Shaping a helical minibinder against a bacterial plasmid stabilization protein

The site on this plasmid stabilization protein mixes oily and charged surfaces. Leucine, isoleucine, methionine and aromatic side chains lie among acidic groups and beside the loop that ends the chain, so a binder has to cover nonpolar surface without stranding charges. All structures and outcomes here, including the effect of each change, came from computation rather than experiment.

Target sequence: MILKNVGSVPQTPIYLPEARNAVKKLPPAIKPSVKHGIERFINHPFDGKELVDELSSFRSIAIGKYRIIYMIIEKQRLIEIYFIGHRRDVYMSFKELLEKINKSPF

Starting binder sequence: DEEFFEELMEVLLDLIYRLRVAEIFYKKALKKIKKADPSEREKLEKKAEAEFKKKVEQIIRKAAEFIAEIIEKYLKKSQ

Predicted structure:
């Protein structure tokens, strides 16, 4: 077993600002299942799909029609959740967000 | 108390996000430079590094300004 937690603290999810806003905007009927799915994946964070090109530092996991974009910070035992969106446009929307943030320092 | 920590946490999370984005675009610039003319790579890399450091300093300075405002607000409530 390569990724066993031998007496160590589990990874802690941290929702970054856009992901927190996305959770608030989820339809009420979907919100519990998305939150439950996130709670399960934090025990197996490496199961997520690695993204490519400029997004190669990120992974995504599917929960129904939604996708969660996150980064594993192994040294600090954190999972930083960056974006949550519908599978149809999540990757393009995330790329657009990164460009916007990069051009606007605050 | 809880309001103070919530406001502080929001600034810290935004700081993390913006630092990650700055790092991503810096790494993207370095990848493009490696495909550039070998005679120009060192100059381009030094320029990209300087721009990255300036961006990081700007992000940290703005976060510090927000944190200072939050602390000032909290101290006034305790008067």
């Amino acid at each position: 077993m390569i990724l066993k937690n031998v007496g160590s603290v589990p990874q802690t999810p941290i929702y970054l600002p856009e992901a927190r806003n996305a959770v608030k905007k989820l339809p009420p009927a979907i919100k519990p299942s998305v939150k439950h799915g996130i709670e399960r994946f934090i025990n197996h964070p490496f199961d997520g799909k690695e993204l490519v090109d400029e997004l190669s530092s990120f992974r995504s996991i599917a929960i129904g029609k939604y996708r969660i974009i996150y980064m594993i910070i192994e040294k600090q035992r954190l999972i930083e959740i960056y974006f949550i969106g519908h599978r149809r446009d999540v990757y393009m929307s995330f790329k657009e967000l990164l460009e916007k943030i990069n051009k606007s320092p605050f | 108390d809880e309001e103070f920590f919530e406001e502080l946490m929001e600034v810290l999370l935004d700081l993390i996000y913006r630092l990650r984005v700055a790092e991503i675009f810096y790494k993207k610039a370095l990848k493009k430079i490696k495909k550039a003319d070998p005679s120009e790579r060192e100059k381009l890399e030094k320029k990209a590094e300087a721009e990255f450091k300036k961006k990081v300093e700007q992000i940290i300075r703005k976060a510090a300004e927000f944190i200072a405002e939050i602390i000032e607000k909290y101290l006034k409530k305790s008067q």

The 79-residue binder began with its first helix lying across the site and its second helix against the target's tail.

The first trial changed the binder's Val21, which packed against the target's Leu98, Ile101 and Asn102, to Trp. The calculation strongly disfavored it. No reliable binding pose emerged, probably because an indole ring is too bulky for the space that valine filled against this target helix.

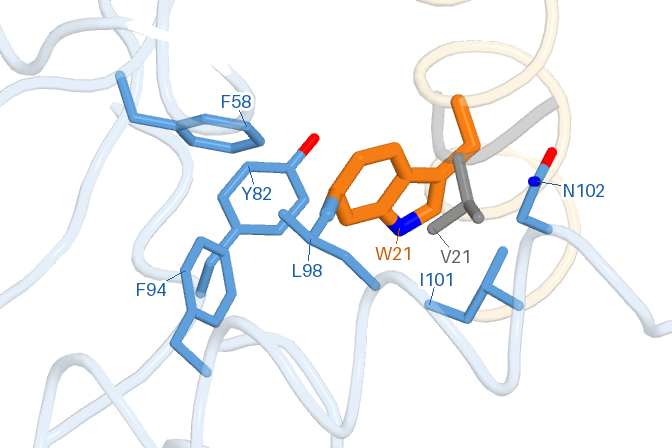
Val21 to Trp near the target's Leu98, Ile101 and Asn102, with the old side chain gray, the new one orange and target residues blue. In every panel, a dashed line is a polar contact in that particular model; only those that persist from model to model count as bonds in the text.

Next, the binder's Phe25, resting on the target's Leu98, Glu99 and Asn102, became Leu. This change was disfavored. Of those partners leucine kept only Asn102, and small gains at binder positions 17 and 18 did not compensate. The broad ring apparently covered surface that a branched chain could not reach.

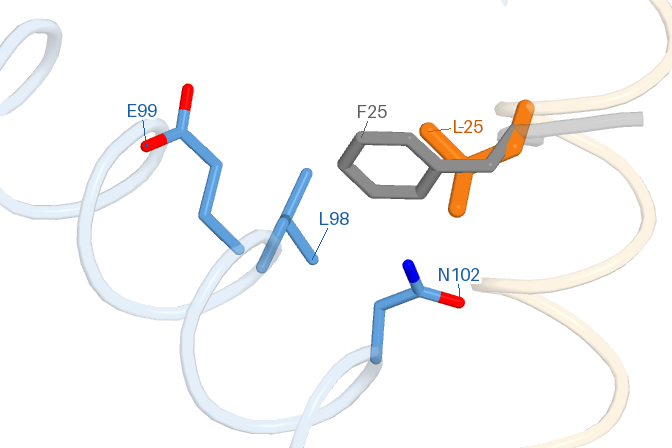
Phe25 to Leu, with the target's Leu98, Glu99 and Asn102.

In the binder's second helix, Ala63 to Ser altered a residue that only grazed the target's Phe106. The calculation was indifferent. Serine made no lasting contact, and there had probably been little to lose.

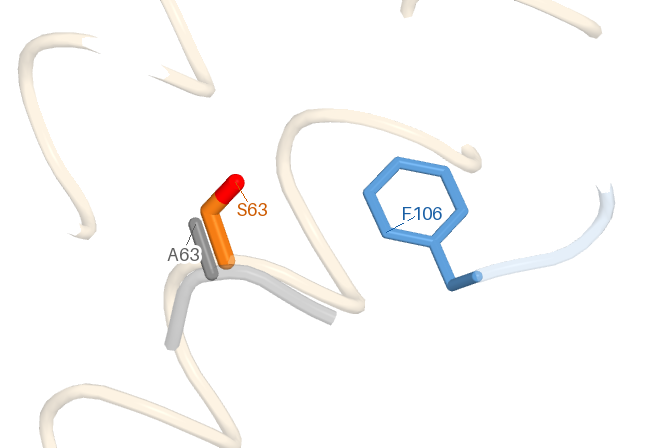
Ala63 to Ser beside the target's Phe106.

The fourth trial returned to the binder's Phe25 and its contacts with the target's Leu98, Glu99 and Asn102, this time substituting Gln. It was heavily disfavored, and the complex could not be modelled with confidence. A flexible amide presumably lacked both the ring's breadth and the oily character that leucine had retained.

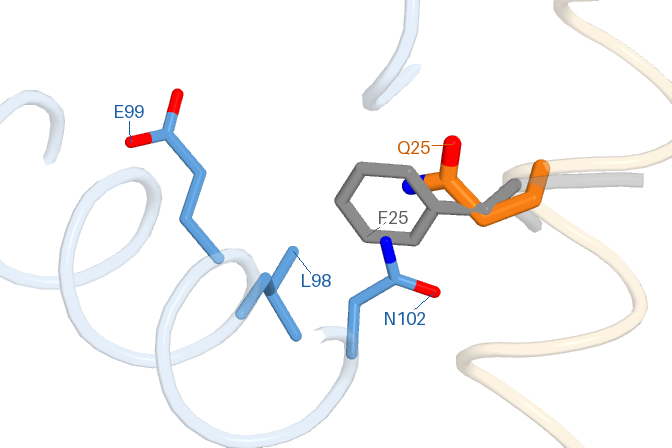
Phe25 to Gln, with the target's Leu98, Glu99 and Asn102.

The binder's Arg18 packed on the target's Ile101, Pro105 and Phe106 and hydrogen-bonded to the backbone of Ser104 and Pro105. Changing Arg18 to Asn was favored by the calculation, giving a new best design so far. Asparagine still lay against Pro105 and Phe106 but now bonded to the Phe106 backbone. A compact polar group may hold the tail at less cost than a long, flexible, charged one.

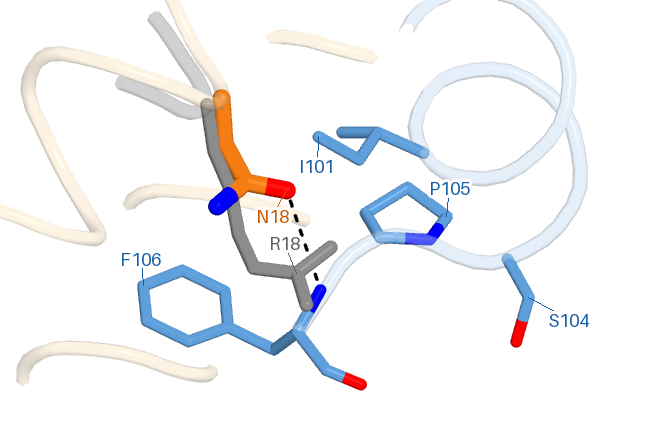
Arg18 to Asn, with the target's Ile101, Ser104, Pro105 and Phe106.

With Asn18 in place, the sixth trial combined Val11 to Ile, Ile16 to Lys, Phe25 to Val and Lys62 to His in the binder. Val11 had brushed the target's Phe106, and Ile16 its Leu16, Glu80 and Tyr82. Phe25 had covered its usual patch, while Lys62 had touched the target's Phe106 and bonded to the Pro105 backbone. The set was strongly disfavored. Lys16 gained a salt bridge to the target's Glu80, but His62 lost the backbone bond and Val25 reached only the target's Asn102. Losing the ring again is a plausible cause, though the changes were not separated.

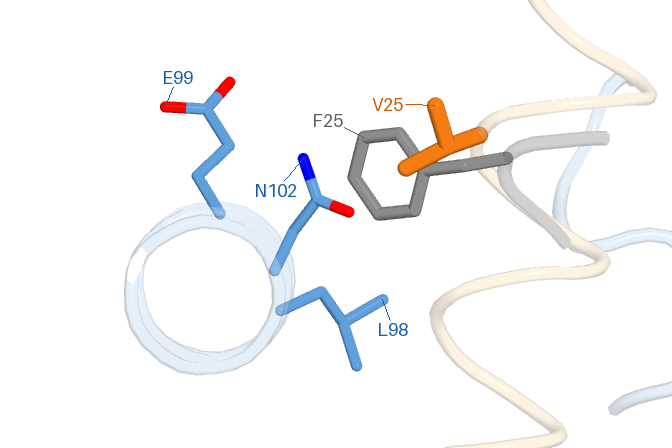
Phe25 to Val, with the target's Leu98, Glu99 and Asn102.

Lys28 to Tyr replaced a binder residue in faint contact with the target's Glu54. The calculation disfavored it. Tyrosine packed on the target's Asp53 and Glu54, but binder Glu10 lost its salt bridge to target Arg20, and binder Tyr17 its bond to the backbone of target Tyr82. The ring may have shifted the helix, and it also removed a positive charge from acidic surroundings.

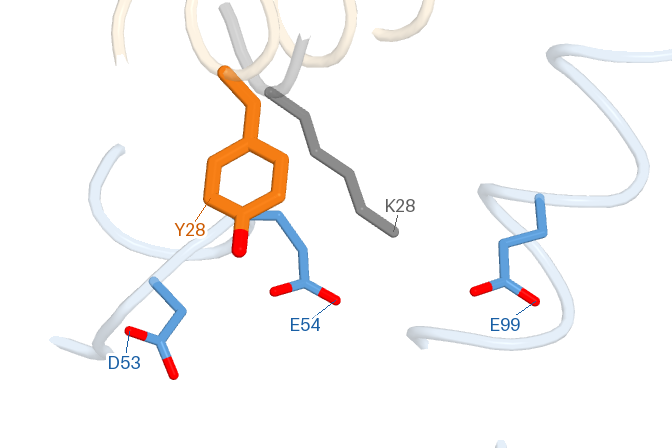
Lys28 to Tyr among the target's Asp53, Glu54 and Glu99.

The eighth trial changed the binder's Ile24, which sat on the target's Phe58, to Val. This was favored, and the variant became the best design so far. Although smaller, valine touched the target's Glu54 and Leu98 as well as Phe58. Binder Lys27 also gained a hydrogen bond to target Ser57, and binder Lys28 packed on Glu54. Removing one carbon seems to have let the helix settle closer.

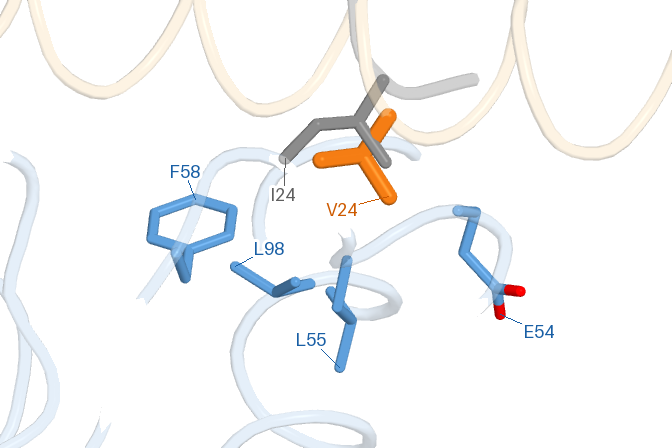
Ile24 to Val, with the target's Glu54, Leu55, Phe58 and Leu98.

On the design carrying Asn18 and Val24, Gln58 to Glu added a charge where the binder skimmed the target's Pro105. It was neither favored nor disfavored. Glutamate made the same glancing contact, suggesting a largely exposed position.

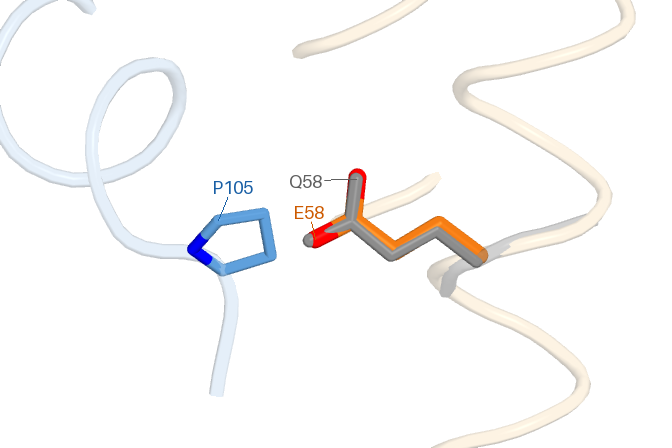
Gln58 to Glu near the target's Pro105.

The tenth trial joined the binder changes Glu10 to Tyr, Asp14 to Val, Asn18 to Met and Lys55 to Gly. Glu10 had paired with the target's Arg20, Asp14 and Asn18 had lain against its tail, and Lys55 had bonded to its Asn102 backbone. The calculation sharply disfavored the combination and found no dependable pose. Several polar links were removed together, and glycine can weaken a helix, but no single cause could be identified.

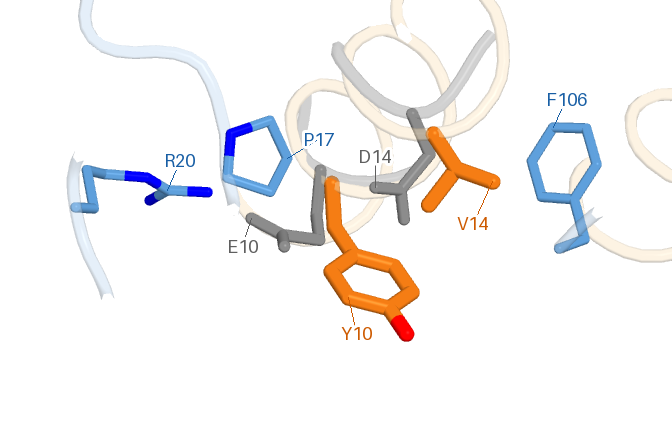
Glu10 to Tyr and Asp14 to Val laid onto the earlier design's pose, with the target's Pro17, Arg20 and Phe106.

The binder's own Arg20 packed on the target's Met71 and Tyr82, hydrogen-bonded to Tyr82 and formed a salt bridge with Glu80. Arg20 to Val was strongly disfavored, leaving no convincing pose. In this setting, a short hydrocarbon apparently could not make up for those polar links.

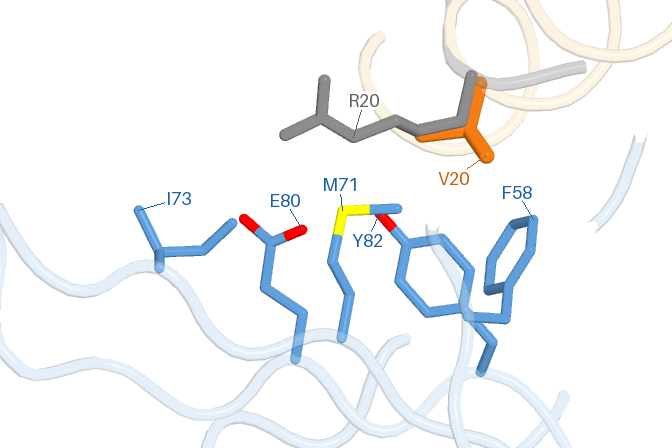
Arg20 to Val laid onto the earlier design's pose, with the target's Phe58, Met71, Glu80 and Tyr82.

The twelfth trial combined Asp14 to Arg, Tyr17 to Gln, Arg20 to Val and Ala63 to Phe in the binder. Asp14 and Ala63 had by then packed on the target's Phe106, and Arg20 had the contacts just described. Tyr17 had spread across the target's Leu16, Glu18, Tyr82, Leu97 and Ile101, bonding to the Tyr82 backbone. The calculation favored this set, and all four changes entered the best design so far.

Arg14 formed a salt bridge with the target's Glu18 and packed on its Pro17 and Phe106. Gln17 hydrogen-bonded to the same glutamate and touched the target's Ile101. Val20 nestled against the target's Phe58, Met71 and Tyr82, and Phe63 met its Phe106. Since Val20 alone had been so costly, its effect evidently depended on the accompanying changes. Perhaps the slimmer residue at 17 let valine reach the nonpolar patch while Glu18 supplied a new polar anchor, but no one change could be credited.

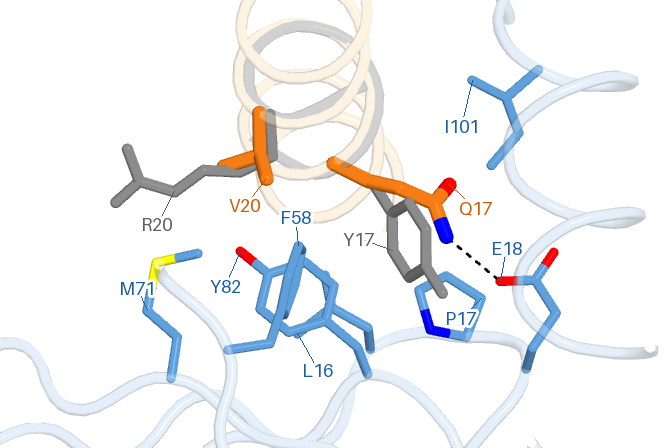
Tyr17 to Gln and Arg20 to Val, with the target's Glu18, Phe58, Met71, Tyr82 and Ile101.

The binder's Lys27, which touched the target's Glu54 and bonded to Ser57, was then changed to Arg. The calculation showed no real preference. Arginine lost the Glu54 contact but kept the Ser57 bond, so either long, basic donor seemed adequate.

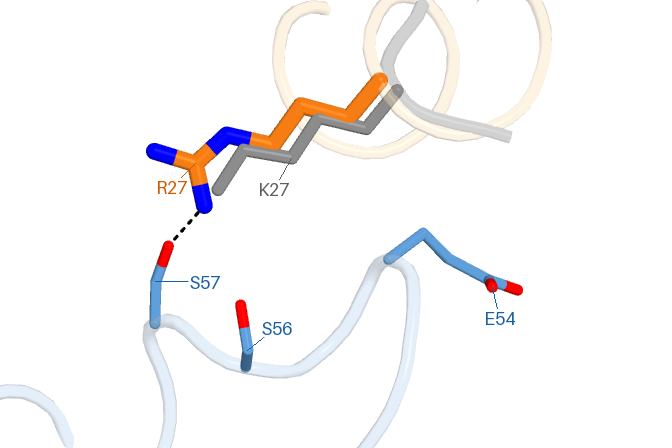
Lys27 to Arg, with the target's Glu54, Ser56 and Ser57.

Leu15 to Asn changed a binder residue that only just reached the target's Phe106. It was disfavored. Asn15 had no stable target contact, binder Arg14 lost its packing on Phe106, and binder Asn18 moved its backbone bond from Phe106 to Pro105. Leucine may have supported the helix that positions these neighbors.

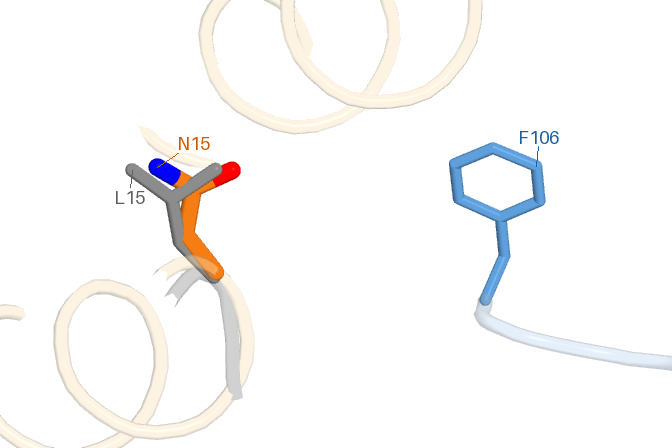
Leu15 to Asn near the target's Phe106.

The fifteenth trial made the binder changes Ile16 to Ser, Gln58 to Gly, Ile59 to Val and Phe63 to Ile. Ile16 had grazed the target's Glu80 and Tyr82, Gln58 and Ile59 had brushed its tail, and Phe63 had packed on Phe106. The calculation disfavored the group. Ser16 gained a hydrogen bond to the target's Glu80, Val59 and Ile63 kept their predecessors' partners, and Gly58 lost touch. The contacts did not explain the decline, though the binder's helices may have been less stable.

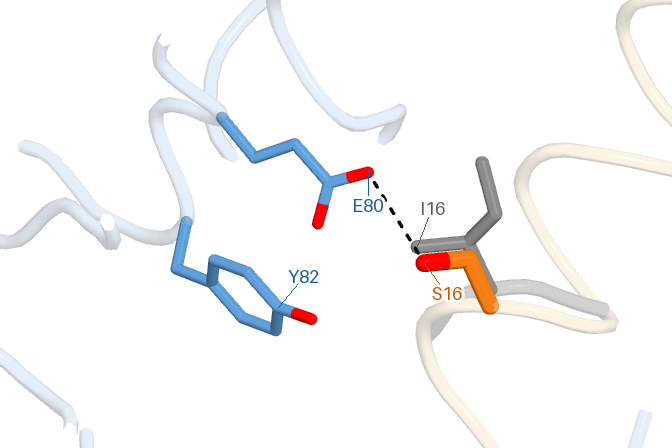
Ile16 to Ser, with the target's Glu80 and Tyr82.

The binder's Asn18, lying on the target's Pro105 and Phe106 and bonded to the latter's backbone, was changed to His. The result was essentially neutral. Histidine packed on the target's Ile101 and Phe106 without that bond, so ring packing may have substituted for it.

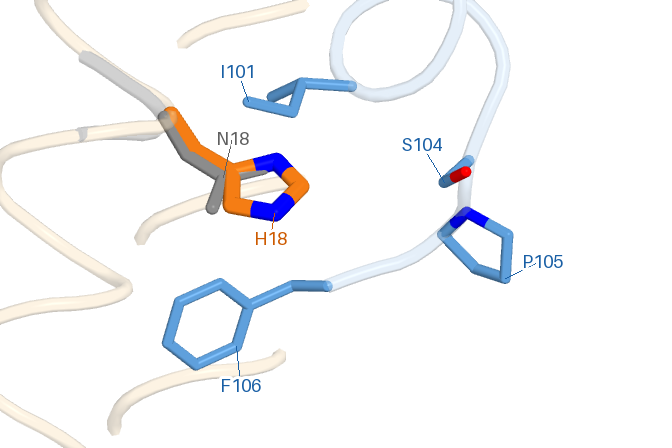
Asn18 to His, with the target's Ile101, Ser104, Pro105 and Phe106.

The seventeenth trial combined Arg14 to Leu, Asn18 to Tyr, Val24 to Thr and Phe63 to Leu in the binder. Arg14 had paired with the target's Glu18, Asn18 and Phe63 had contacted its Phe106, and Val24 had packed on its Glu54, Leu55 and Phe58. This variant was strongly disfavored and yielded no trustworthy pose. The lost salt bridge, crowding at the tail or a hydroxyl on a nonpolar patch could each have contributed.

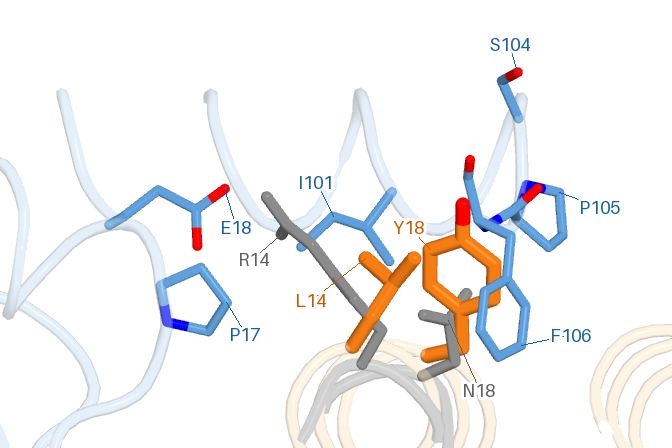
Asn18 to Tyr and Arg14 to Leu laid onto the earlier design's pose, with the target's Pro17, Glu18, Pro105 and Phe106.

The best design overall came from the twelfth trial and carried Arg14, Gln17, Asn18, Val20, Val24 and Phe63. The calculation greatly favored it over the start and modelled its interface with confidence.

Final binder sequence: DEEFFEELMEVLLRLIQNLVVAEVFYKKALKKIKKADPSEREKLEKKAEAEFKKKVEQIIRKFAEFIAEIIEKYLKKSQ

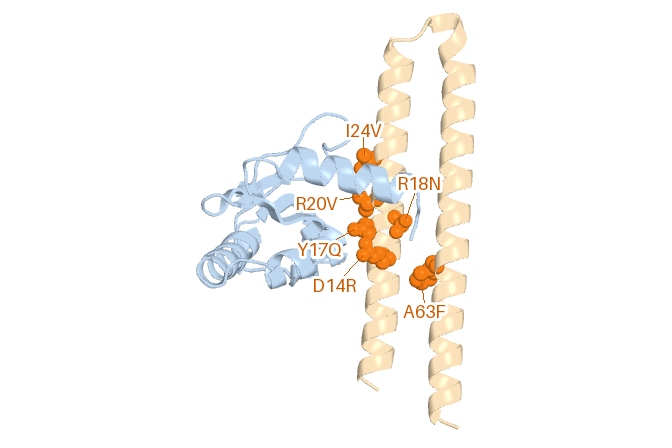
The final complex, with the target pale blue, the binder pale orange and side chains that differ from the start as orange spheres.

For this target, the predictions favor compact nonpolar side chains at binder positions 21 and 24, against the target's Leu98, Ile101 and Phe58, and a broad aromatic ring at 25. Valine suited binder position 20 only alongside Arg14, Gln17 and Phe63; without them, arginine was much preferred. At the target's tail, they favor Asn or His over Arg at binder position 18, with Leu15 retained and the second helix covering target Phe106.

Around this core, the preferred model pairs binder Glu10 with target Arg20, binder Arg14 and Gln17 with target Glu18, and binder Lys28 and Lys31 with target Glu99 and Asp53, respectively. The predictions argue against a bulky ring at binder position 21 or 28, a smaller or polar residue at 25, and stripping several polar links at once.